Q: The target is an ABM domain-containing protein from Pseudonocardiaceae: MIFIALKAKIRPEKRDEWLKGIAQYTADVNAEPGNISFEYFESTEHPNEFAILEAFVDSAAGEAHVAMDHVKKFFEWMPYQVAERPKIIYQELDGWNDMAEVTPAE

The starting antibody Fv, with each chain numbered sequentially, is: VH: QVQLVQSGAEVKKPGSSVKVSCKASGGTFTDYAIHWVRQAPGQGLEWIGRIEPEDGETNYNQKFKGRATITADKSTSTAYMELSSLRSEDTAVYYCARSLKSREGYLDYWGQGTLVTVSS VL: QIQLTQSPSSLSASVGDRVTITCSASSSVLFIYWYQQKPGKAPKAWIYYNNDLQSGVPSRFSGSGSGTDYTLTISSLQPEDFATYYCQQGLSEWFTFGGGTKVEIK

Folding the sequences together gives this model.
Amino acid sequence: MIFIALKAKIRPEKRDEWLKGIAQYTADVNAEPGNISFEYFESTEHPNEFAILEAFVDSAAGEAHVAMDHVKKFFEWMPYQVAERPKIIYQELDGWNDMAEVTPAE
Amino acid sequence: QVQLVQSGAEVKKPGSSVKVSCKASGGTFTDYAIHWVRQAPGQGLEWIGRIEPEDGETNYNQKFKGRATITADKSTSTAYMELSSLRSEDTAVYYCARSLKSREGYLDYWGQGTLVTVSS
Amino acid sequence: QIQLTQSPSSLSASVGDRVTITCSASSSVLFIYWYQQKPGKAPKAWIYYNNDLQSGVPSRFSGSGSGTDYTLTISSLQPEDFATYYCQQGLSEWFTFGGGTKVEIK
Repeated sequence: MIFIALKAKIRPEKRDEWLKGIAQYTADVNAEPGNISFEYFESTEHPNEFAILEAFVDSAAGEAHVAMDHVKKFFEWMPYQVAERPKIIYQELDGWNDMAEVTPAE
Repeated sequence: QVQLVQSGAEVKKPGSSVKVSCKASGGTFTDYAIHWVRQAPGQGLEWIGRIEPEDGETNYNQKFKGRATITADKSTSTAYMELSSLRSEDTAVYYCARSLKSREGYLDYWGQGTLVTVSS
Repeated sequence: QIQLTQSPSSLSASVGDRVTITCSASSSVLFIYWYQQKPGKAPKAWIYYNNDLQSGVPSRFSGSGSGTDYTLTISSLQPEDFATYYCQQGLSEWFTFGGGTKVEIK
């Protein structure tokens, strides 16, 4: 699978619009045939700093993703939300593993 | 409280020009864009264009490019829309509306409208 | 430029009926906005960010949808809901409106 992590700092005055937009975008990306997951998180220590974790079945699914209309609209919109250029990493990985050391207590 | 107050109704001849004003009160005039939207009798809403008063940046519906000119005067908190080479099809109510920079796609306050009638 | 097609163009319904009007975009949009207009009056801001009600809008109104297909629903039509409803889209540079849906009370 292709795993992607993105970090973005959101302009404070855009926070409400950002949360609406990223929730809608999450639904749109999760509906793609090649999407395994798309999840967004906010730093509890640094308000308006977000991380996005994405996974796609393979590189062809990732290429199909960037060609979709909702992705193009998101990238036209995202520059108006961010305080600075977002940072991104990606790599091909096998997936998530359970942490055997941690079992939820009763 | 935000208010948008427009200039009064106008009657114009074909080939002439009209300039409609929109005076904003309440809020900070440079924190938002002013849009112009028209509605011909019995018809829907048609976006003409917008201006950002802070830097004077404009965007126009291609249909009106070359005929519409949108300006703003920061000292009077007033936006203007001028439409040239008027035709009978330009008979409409012309509205100004605002969008906040924090919510750029949303027209949250509208002026009362200005009827422009184009007849011979 | 994105075309918005509203359906139906007009409808007639009884007080208490559930009313649904649709807005279809020619390509994906992130946000749809809705406006209510009564005869001889300026449009009023009604729904923003797809499903958020403007202050003062009754809770019988709702918005939903994603991608290209959006709806405005009135759960129990009231006499004061007699109006034309417009959908609209736009980022910062180009706004388009739907053709409108006129709601009439039987």

A: All structures and effects described here come from computation, not from laboratory measurement.

Q: What happens with light Ser27→Asn and light Asp52→Glu?

A: Light Ser27 only grazes target Asp69 and Lys73, while light Asp52 forms a salt bridge with target Lys20. The mutant scores below the starting design, which remains the baseline. It cannot be placed reliably on the target, and this pair alone does not show which replacement is responsible.

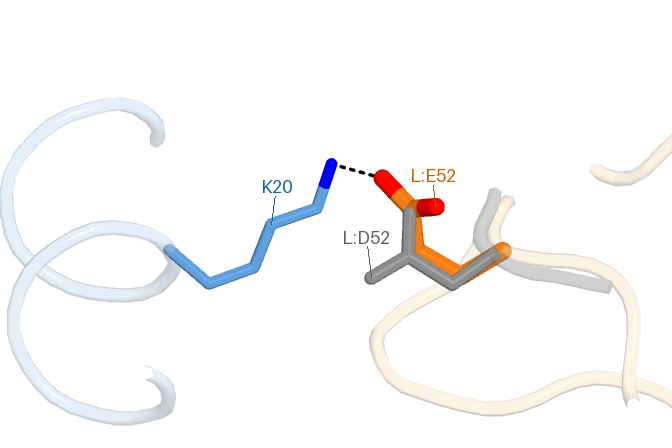
Light Asp52→Glu beside target Lys20, with the old side chain gray, the new one orange and the target blue. Each close-up shows one of several predicted models, with close polar atoms joined by dashes; the text goes by what most predictions agree on, which may be fewer bonds.

Q: What about light Leu30→Asn?

A: The leucine rests against target Gly21, Gln24 and Trp77. Predicted affinity is far lower with asparagine, and no dependable binding mode emerges. A small polar amide is probably a poor match for the nonpolar surface offered by glycine and tryptophan.

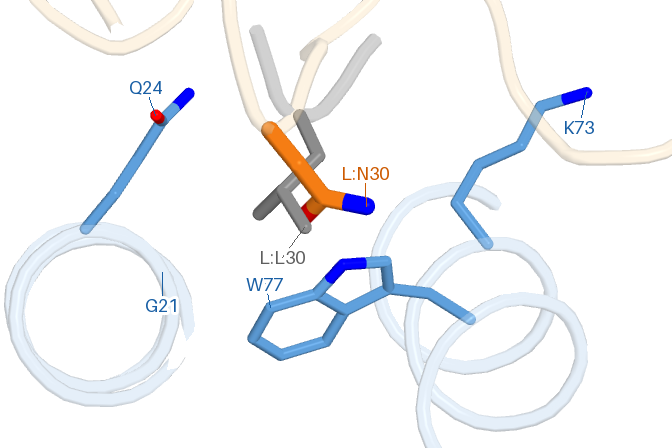
Light Leu30→Asn with target Gly21, Gln24, Lys73 and Trp77.

Q: How does light Ser92→Gly fare?

A: The serine hydrogen-bonds to target Tyr80. The mutant scores about level with the baseline and is not kept. Glycine makes no lasting contact, which suggests that this hydrogen bond contributes little.

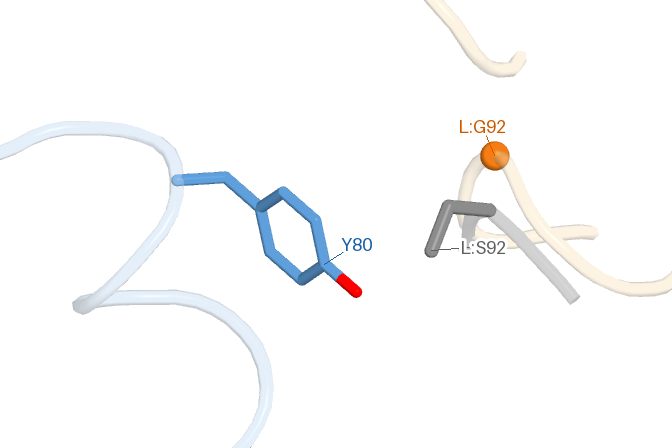
Light Ser92→Gly beside target Tyr80.

Q: And heavy Ser102→Val together with light Leu91→Phe?

A: Heavy Ser102 brushes target Glu13, Lys14 and Glu17, and light Leu91 lies against target Trp77. The pair is predicted to impair binding. The new contacts are uncertain. The phenyl ring may crowd the tryptophan, or valine may suit its charged neighbours poorly.

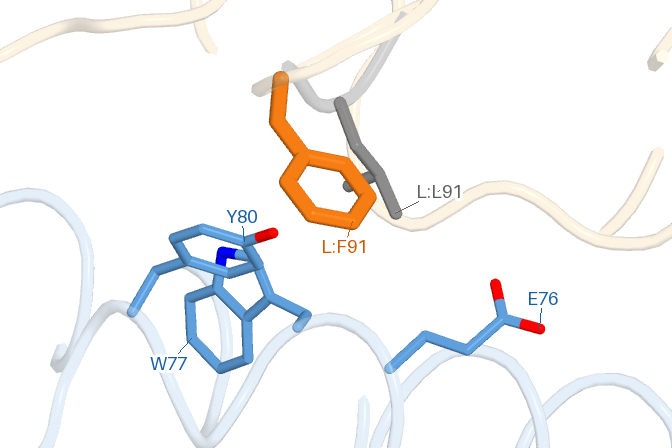
Light Leu91→Phe with target Glu76, Trp77 and Tyr80.

Q: What does light Asp52→Glu do by itself?

A: It alters the CDR-L2 residue that pairs with target Lys20. The predicted effect is negative even without the replacement at light 27, and the complex has no trustworthy arrangement. Glutamate keeps the charge but adds a methylene group, so the salt bridge probably depends on reach as well as charge.

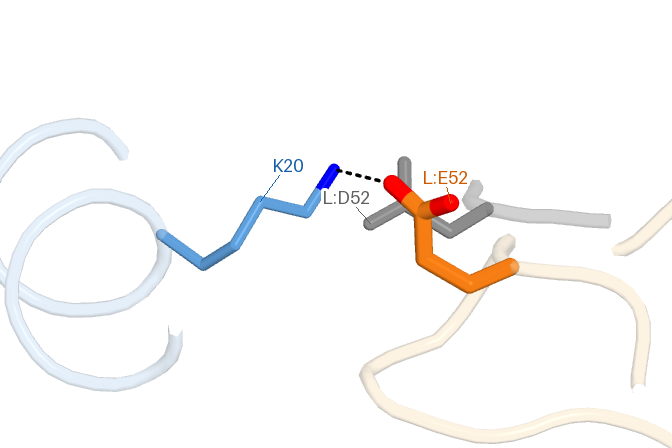
Light Asp52→Glu next to target Lys20.

Q: What comes of combining light Ser28→Glu, Phe31→Lys and Asn51→Glu?

A: Light Ser28 sits against target Asp69 and His70, light Phe31 contacts target Glu17, Lys20, Gly21 and Trp77, and light Asn51 hydrogen-bonds to target Lys20. The mutant comes out far behind in the prediction, with no credible placement. Losing a central ring and putting an acid near target Asp69 could both be costly, but the effects cannot be separated.

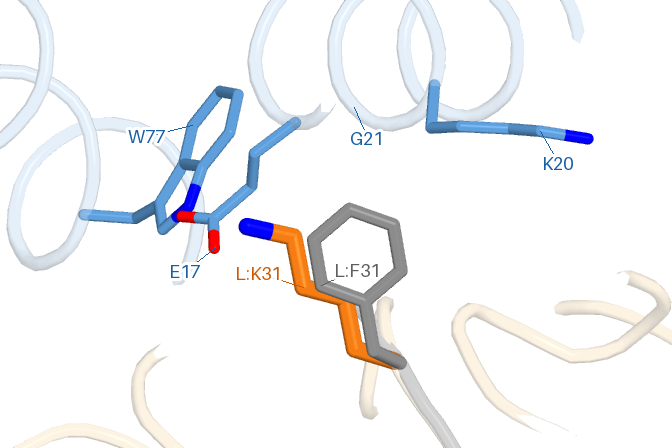
Light Phe31→Lys, laid onto the baseline's pose, with target Glu17, Lys20, Gly21 and Trp77.

Q: And light Ser28→Lys with light Phe31→Ile?

A: These replace the same serine beside target Asp69 and His70, and the ring spanning target Glu17, Lys20, Gly21 and Trp77. Predicted affinity is much lower, and the geometry is unresolved. Lysine might complement the nearby acid, but isoleucine may fail to cover the surface that the flat ring does. Neither replacement is tested alone.

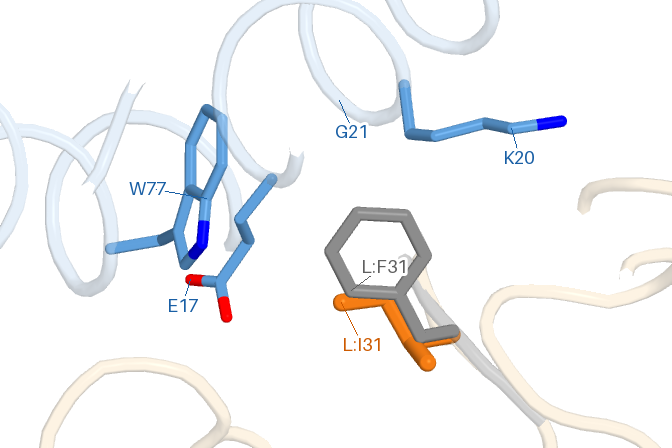
Light Phe31→Ile, overlaid on the baseline's pose, with target Glu17, Lys20, Gly21 and Trp77.

Q: How about light Asp52→Ile and light Leu91→Ile?

A: The aspartate pairs with target Lys20, and the leucine touches target Trp77. This mutant scores far below the baseline and yields no reliable contacts. Isoleucine cannot form the salt bridge, and at light 91 its branching near the backbone may also disturb the fit.

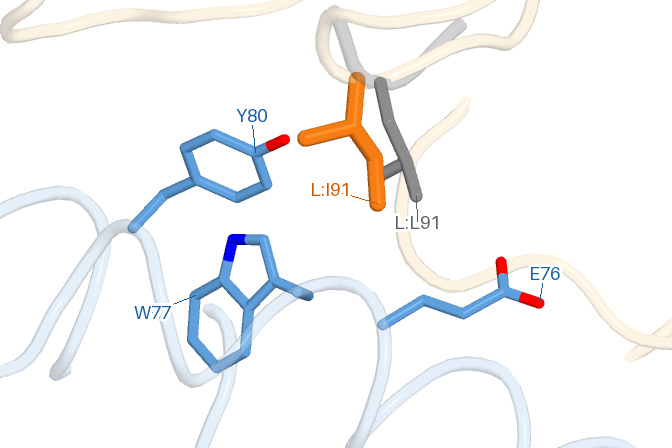
Light Leu91→Ile with target Glu76, Trp77 and Tyr80.

Q: What happens with light Phe31→Trp?

A: The phenylalanine lies across target Glu17, Lys20, Gly21 and Trp77. Predicted affinity is essentially unchanged, so the baseline stays. The new ring leaves target Trp77 but keeps the other contacts and hydrogen-bonds to target Glu17. Light Tyr49 gains a backbone hydrogen bond with target Lys20, while light Leu30 loses touch with target Gly21 and Gln24. The gains and losses seem to cancel.

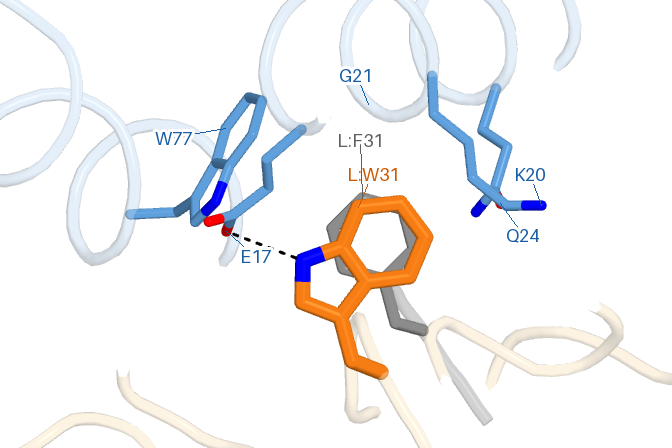
Light Phe31→Trp with target Glu17, Lys20, Gly21, Gln24 and Trp77.

Q: And light Leu30→Phe?

A: This is the CDR-L1 leucine against target Gly21, Gln24 and Trp77. The replacement is predicted to improve binding, and the mutant becomes the baseline. Light Phe30 nestles against target Gly21, Lys73, Phe74 and Trp77, with a backbone hydrogen bond to target Gln24. Elsewhere, heavy Glu104 now presses against target Lys14, and light Ser28 gains a backbone hydrogen bond with target Lys73. The larger ring probably fills this partly aromatic patch more completely, consistent with the poor result for asparagine.

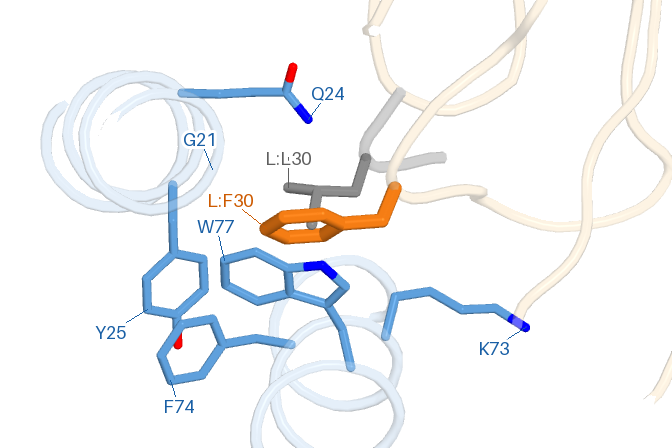
Light Leu30→Phe with target Gly21, Gln24, Tyr25, Lys73, Phe74 and Trp77.

Q: What do heavy Ala33→Ser, Gly56→Asp and Tyr106→Leu do together?

A: These positions lie in CDR-H1, CDR-H2 and CDR-H3, respectively, and none touches the target consistently. The mutant comes out ahead in the prediction, and all three replacements are carried forward. The new residues make no stable contact either, so the contacts do not explain the gain, and no single replacement can be credited.

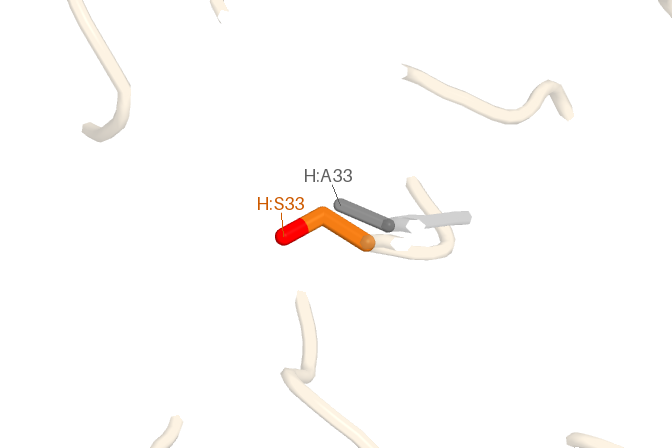
Heavy Ala33→Ser, with no target residue near enough to draw.

Q: How do light Phe30→Ile and light Ser92→Thr fare?

A: Light Phe30 contacts target Gly21, Gln24, Lys73, Phe74 and Trp77, and light Ser92 now leans on target Tyr80. Predicted affinity is lower. Isoleucine reaches only target Lys73 and Trp77, while threonine both touches and hydrogen-bonds to target Tyr80. Light Ser28 loses its hold on target Lys73, and heavy Glu104 loses its close packing with target Lys14. The missing ring is a plausible cause, though threonine may contribute.

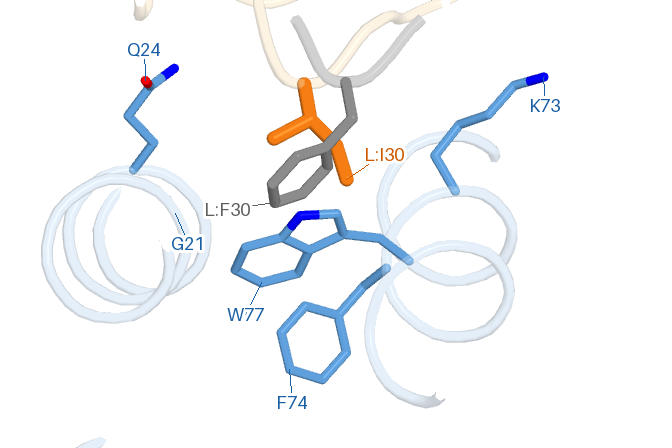
Light Phe30→Ile with target Gly21, Gln24, Lys73, Phe74 and Trp77.

Q: What about light Asp52→Asn and light Glu93→Arg?

A: The aspartate makes the salt bridge to target Lys20, and in this baseline the glutamate hydrogen-bonds to target Tyr80. The predicted effect is strongly negative, leaving no convincing complex. Neutralizing the lysine's partner probably hurts, and the long, positive arginine in CDR-L3 may add to the cost.

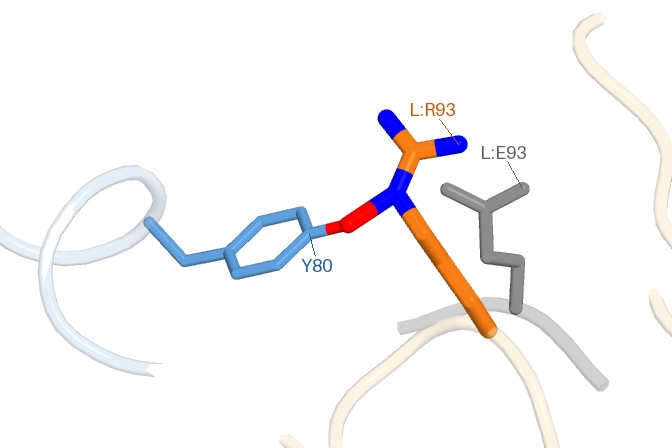
Light Glu93→Arg beside target Tyr80.

Q: And light Ile32→Met with light Trp94→Ser?

A: Neither the CDR-L1 isoleucine nor the CDR-L3 tryptophan has a persistent target contact. The mutant scores above the baseline and takes its place. Methionine and serine also lack such contacts, so the reason is unclear. One or both may influence how the neighbouring loop residues sit.

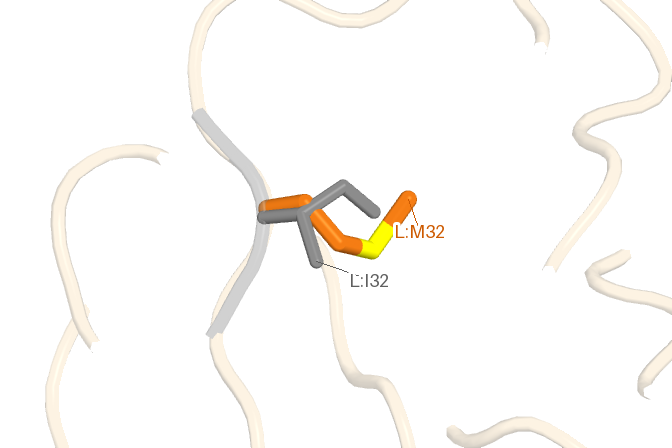
Light Ile32→Met, with no target residue close enough to show.

Q: What follows from light Ser27→Ala, Phe31→Leu and Leu91→Ile?

A: Light Ser27 skims target Lys73, light Phe31 covers target Glu17, Lys20, Gly21 and Trp77, and light Leu91 now meets target Glu76, Trp77 and Tyr80. The combination is predicted to impair binding severely. No reliable structure results, but both residues replaced beside target Trp77 stay hydrophobic, hinting that shape matters there too.

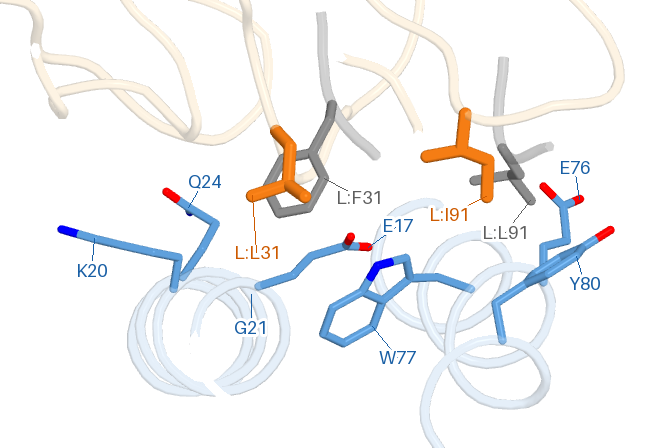
Light Phe31→Leu and Leu91→Ile with target Glu17, Lys20, Gly21, Gln24, Glu76, Trp77 and Tyr80.

Q: How does light Asp52→Thr do?

A: The aspartate still forms its salt bridge with target Lys20. The mutant comes out behind in the prediction. Threonine hydrogen-bonds to the same lysine, but a neutral hydroxyl apparently cannot make up for the lost charge pair.

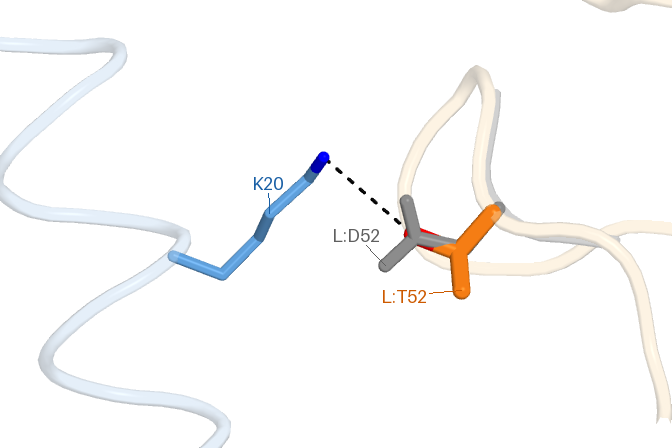
Light Asp52→Thr beside target Lys20.

Q: What about light Val29→Trp, Phe30→Asp and Asp52→Asn?

A: Light Val29 has only a glancing contact with target Lys73, light Phe30 occupies the patch around target Phe74 and Trp77, and light Asp52 pairs with target Lys20. Predicted affinity is far lower, and the binding mode is undefined. Likely costs include a charge on a nonpolar patch, the lost salt bridge and tryptophan's bulk, in unknown proportions.

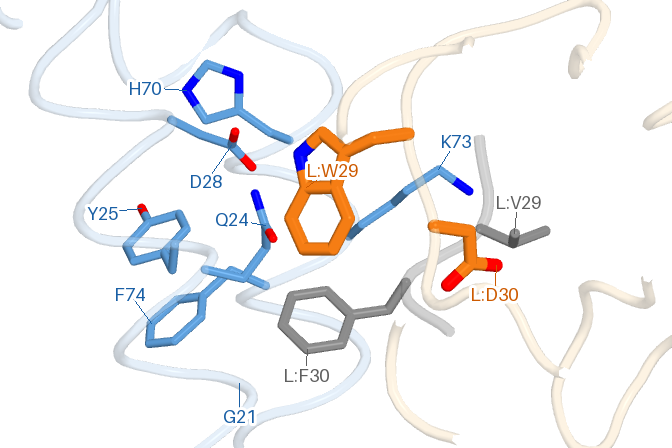
Light Phe30→Asp and Val29→Trp with target Gly21, Gln24, Tyr25, Asp28, His70, Lys73 and Phe74.

Q: And light Gln54→Glu?

A: This CDR-L2 glutamine does not engage the target in any sustained way. The predicted effect is neutral, and the baseline is retained. Glutamate finds no regular partner either, which probably explains why the added charge matters little.

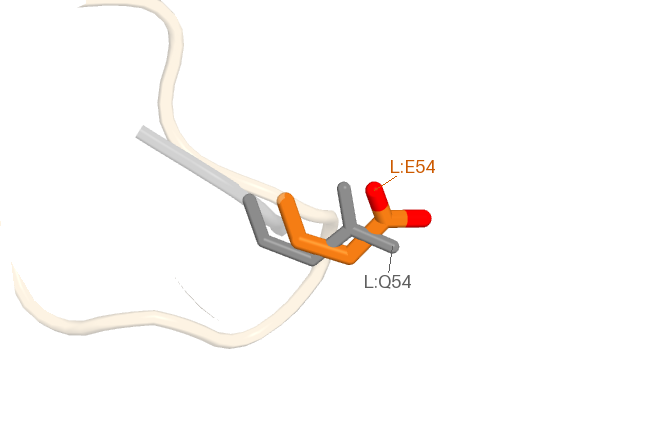
Light Gln54→Glu, with no target residue within drawing distance.

Q: Which design is best overall?

A: It carries heavy Ala33→Ser, Gly56→Asp and Tyr106→Leu, plus light Leu30→Phe, Ile32→Met and Trp94→Ser. It scores far above the starting design, and its interface is modelled with moderate confidence. Its sequence is: VH: QVQLVQSGAEVKKPGSSVKVSCKASGGTFTDYSIHWVRQAPGQGLEWIGRIEPEDDETNYNQKFKGRATITADKSTSTAYMELSSLRSEDTAVYYCARSLKSREGLLDYWGQGTLVTVSS VL: QIQLTQSPSSLSASVGDRVTITCSASSSVFFMYWYQQKPGKAPKAWIYYNNDLQSGVPSRFSGSGSGTDYTLTISSLQPEDFATYYCQQGLSESFTFGGGTKVEIK

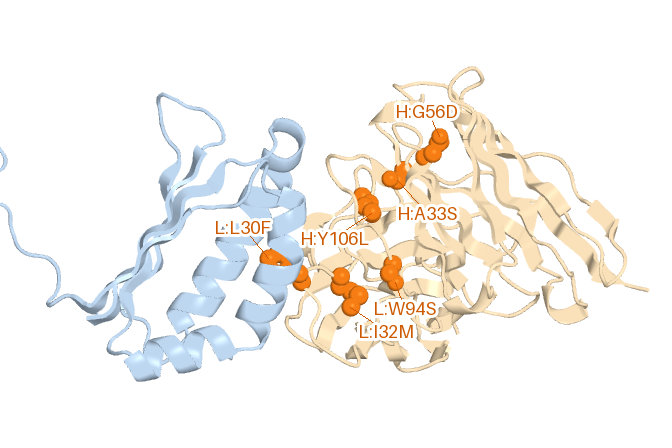
The final complex, with the target pale blue, the binder pale orange and side chains that differ from the start as orange spheres.

Q: What does this target want from a binder?

A: The predictions favor a grip on its helices made mostly by the light chain. At the centre, they favor aromatic rings: light Phe30 against target Gly21, Phe74 and Trp77, and light Phe31 across target Glu17, Lys20, Gly21 and Trp77. Tryptophan does about as well at light 31. They also favor a short acid at light 52 for target Lys20, since both glutamate and threonine score below aspartate.

Light Leu91 against target Trp77 appears worth keeping, although it is only ever replaced in combinations. Polar support comes from light Ser28, Tyr49, Asn50 and Asn51, and from heavy Lys101 and Glu104 at target Lys14. Glycine at light 92 and glutamate at light 54 are tolerated, and loop replacements outside the direct contacts can raise predicted affinity.

The predictions argue against small polar residues at light 30, against lengthening or neutralizing light Asp52 and, on the evidence of combined replacements, against giving up the ring at light 31.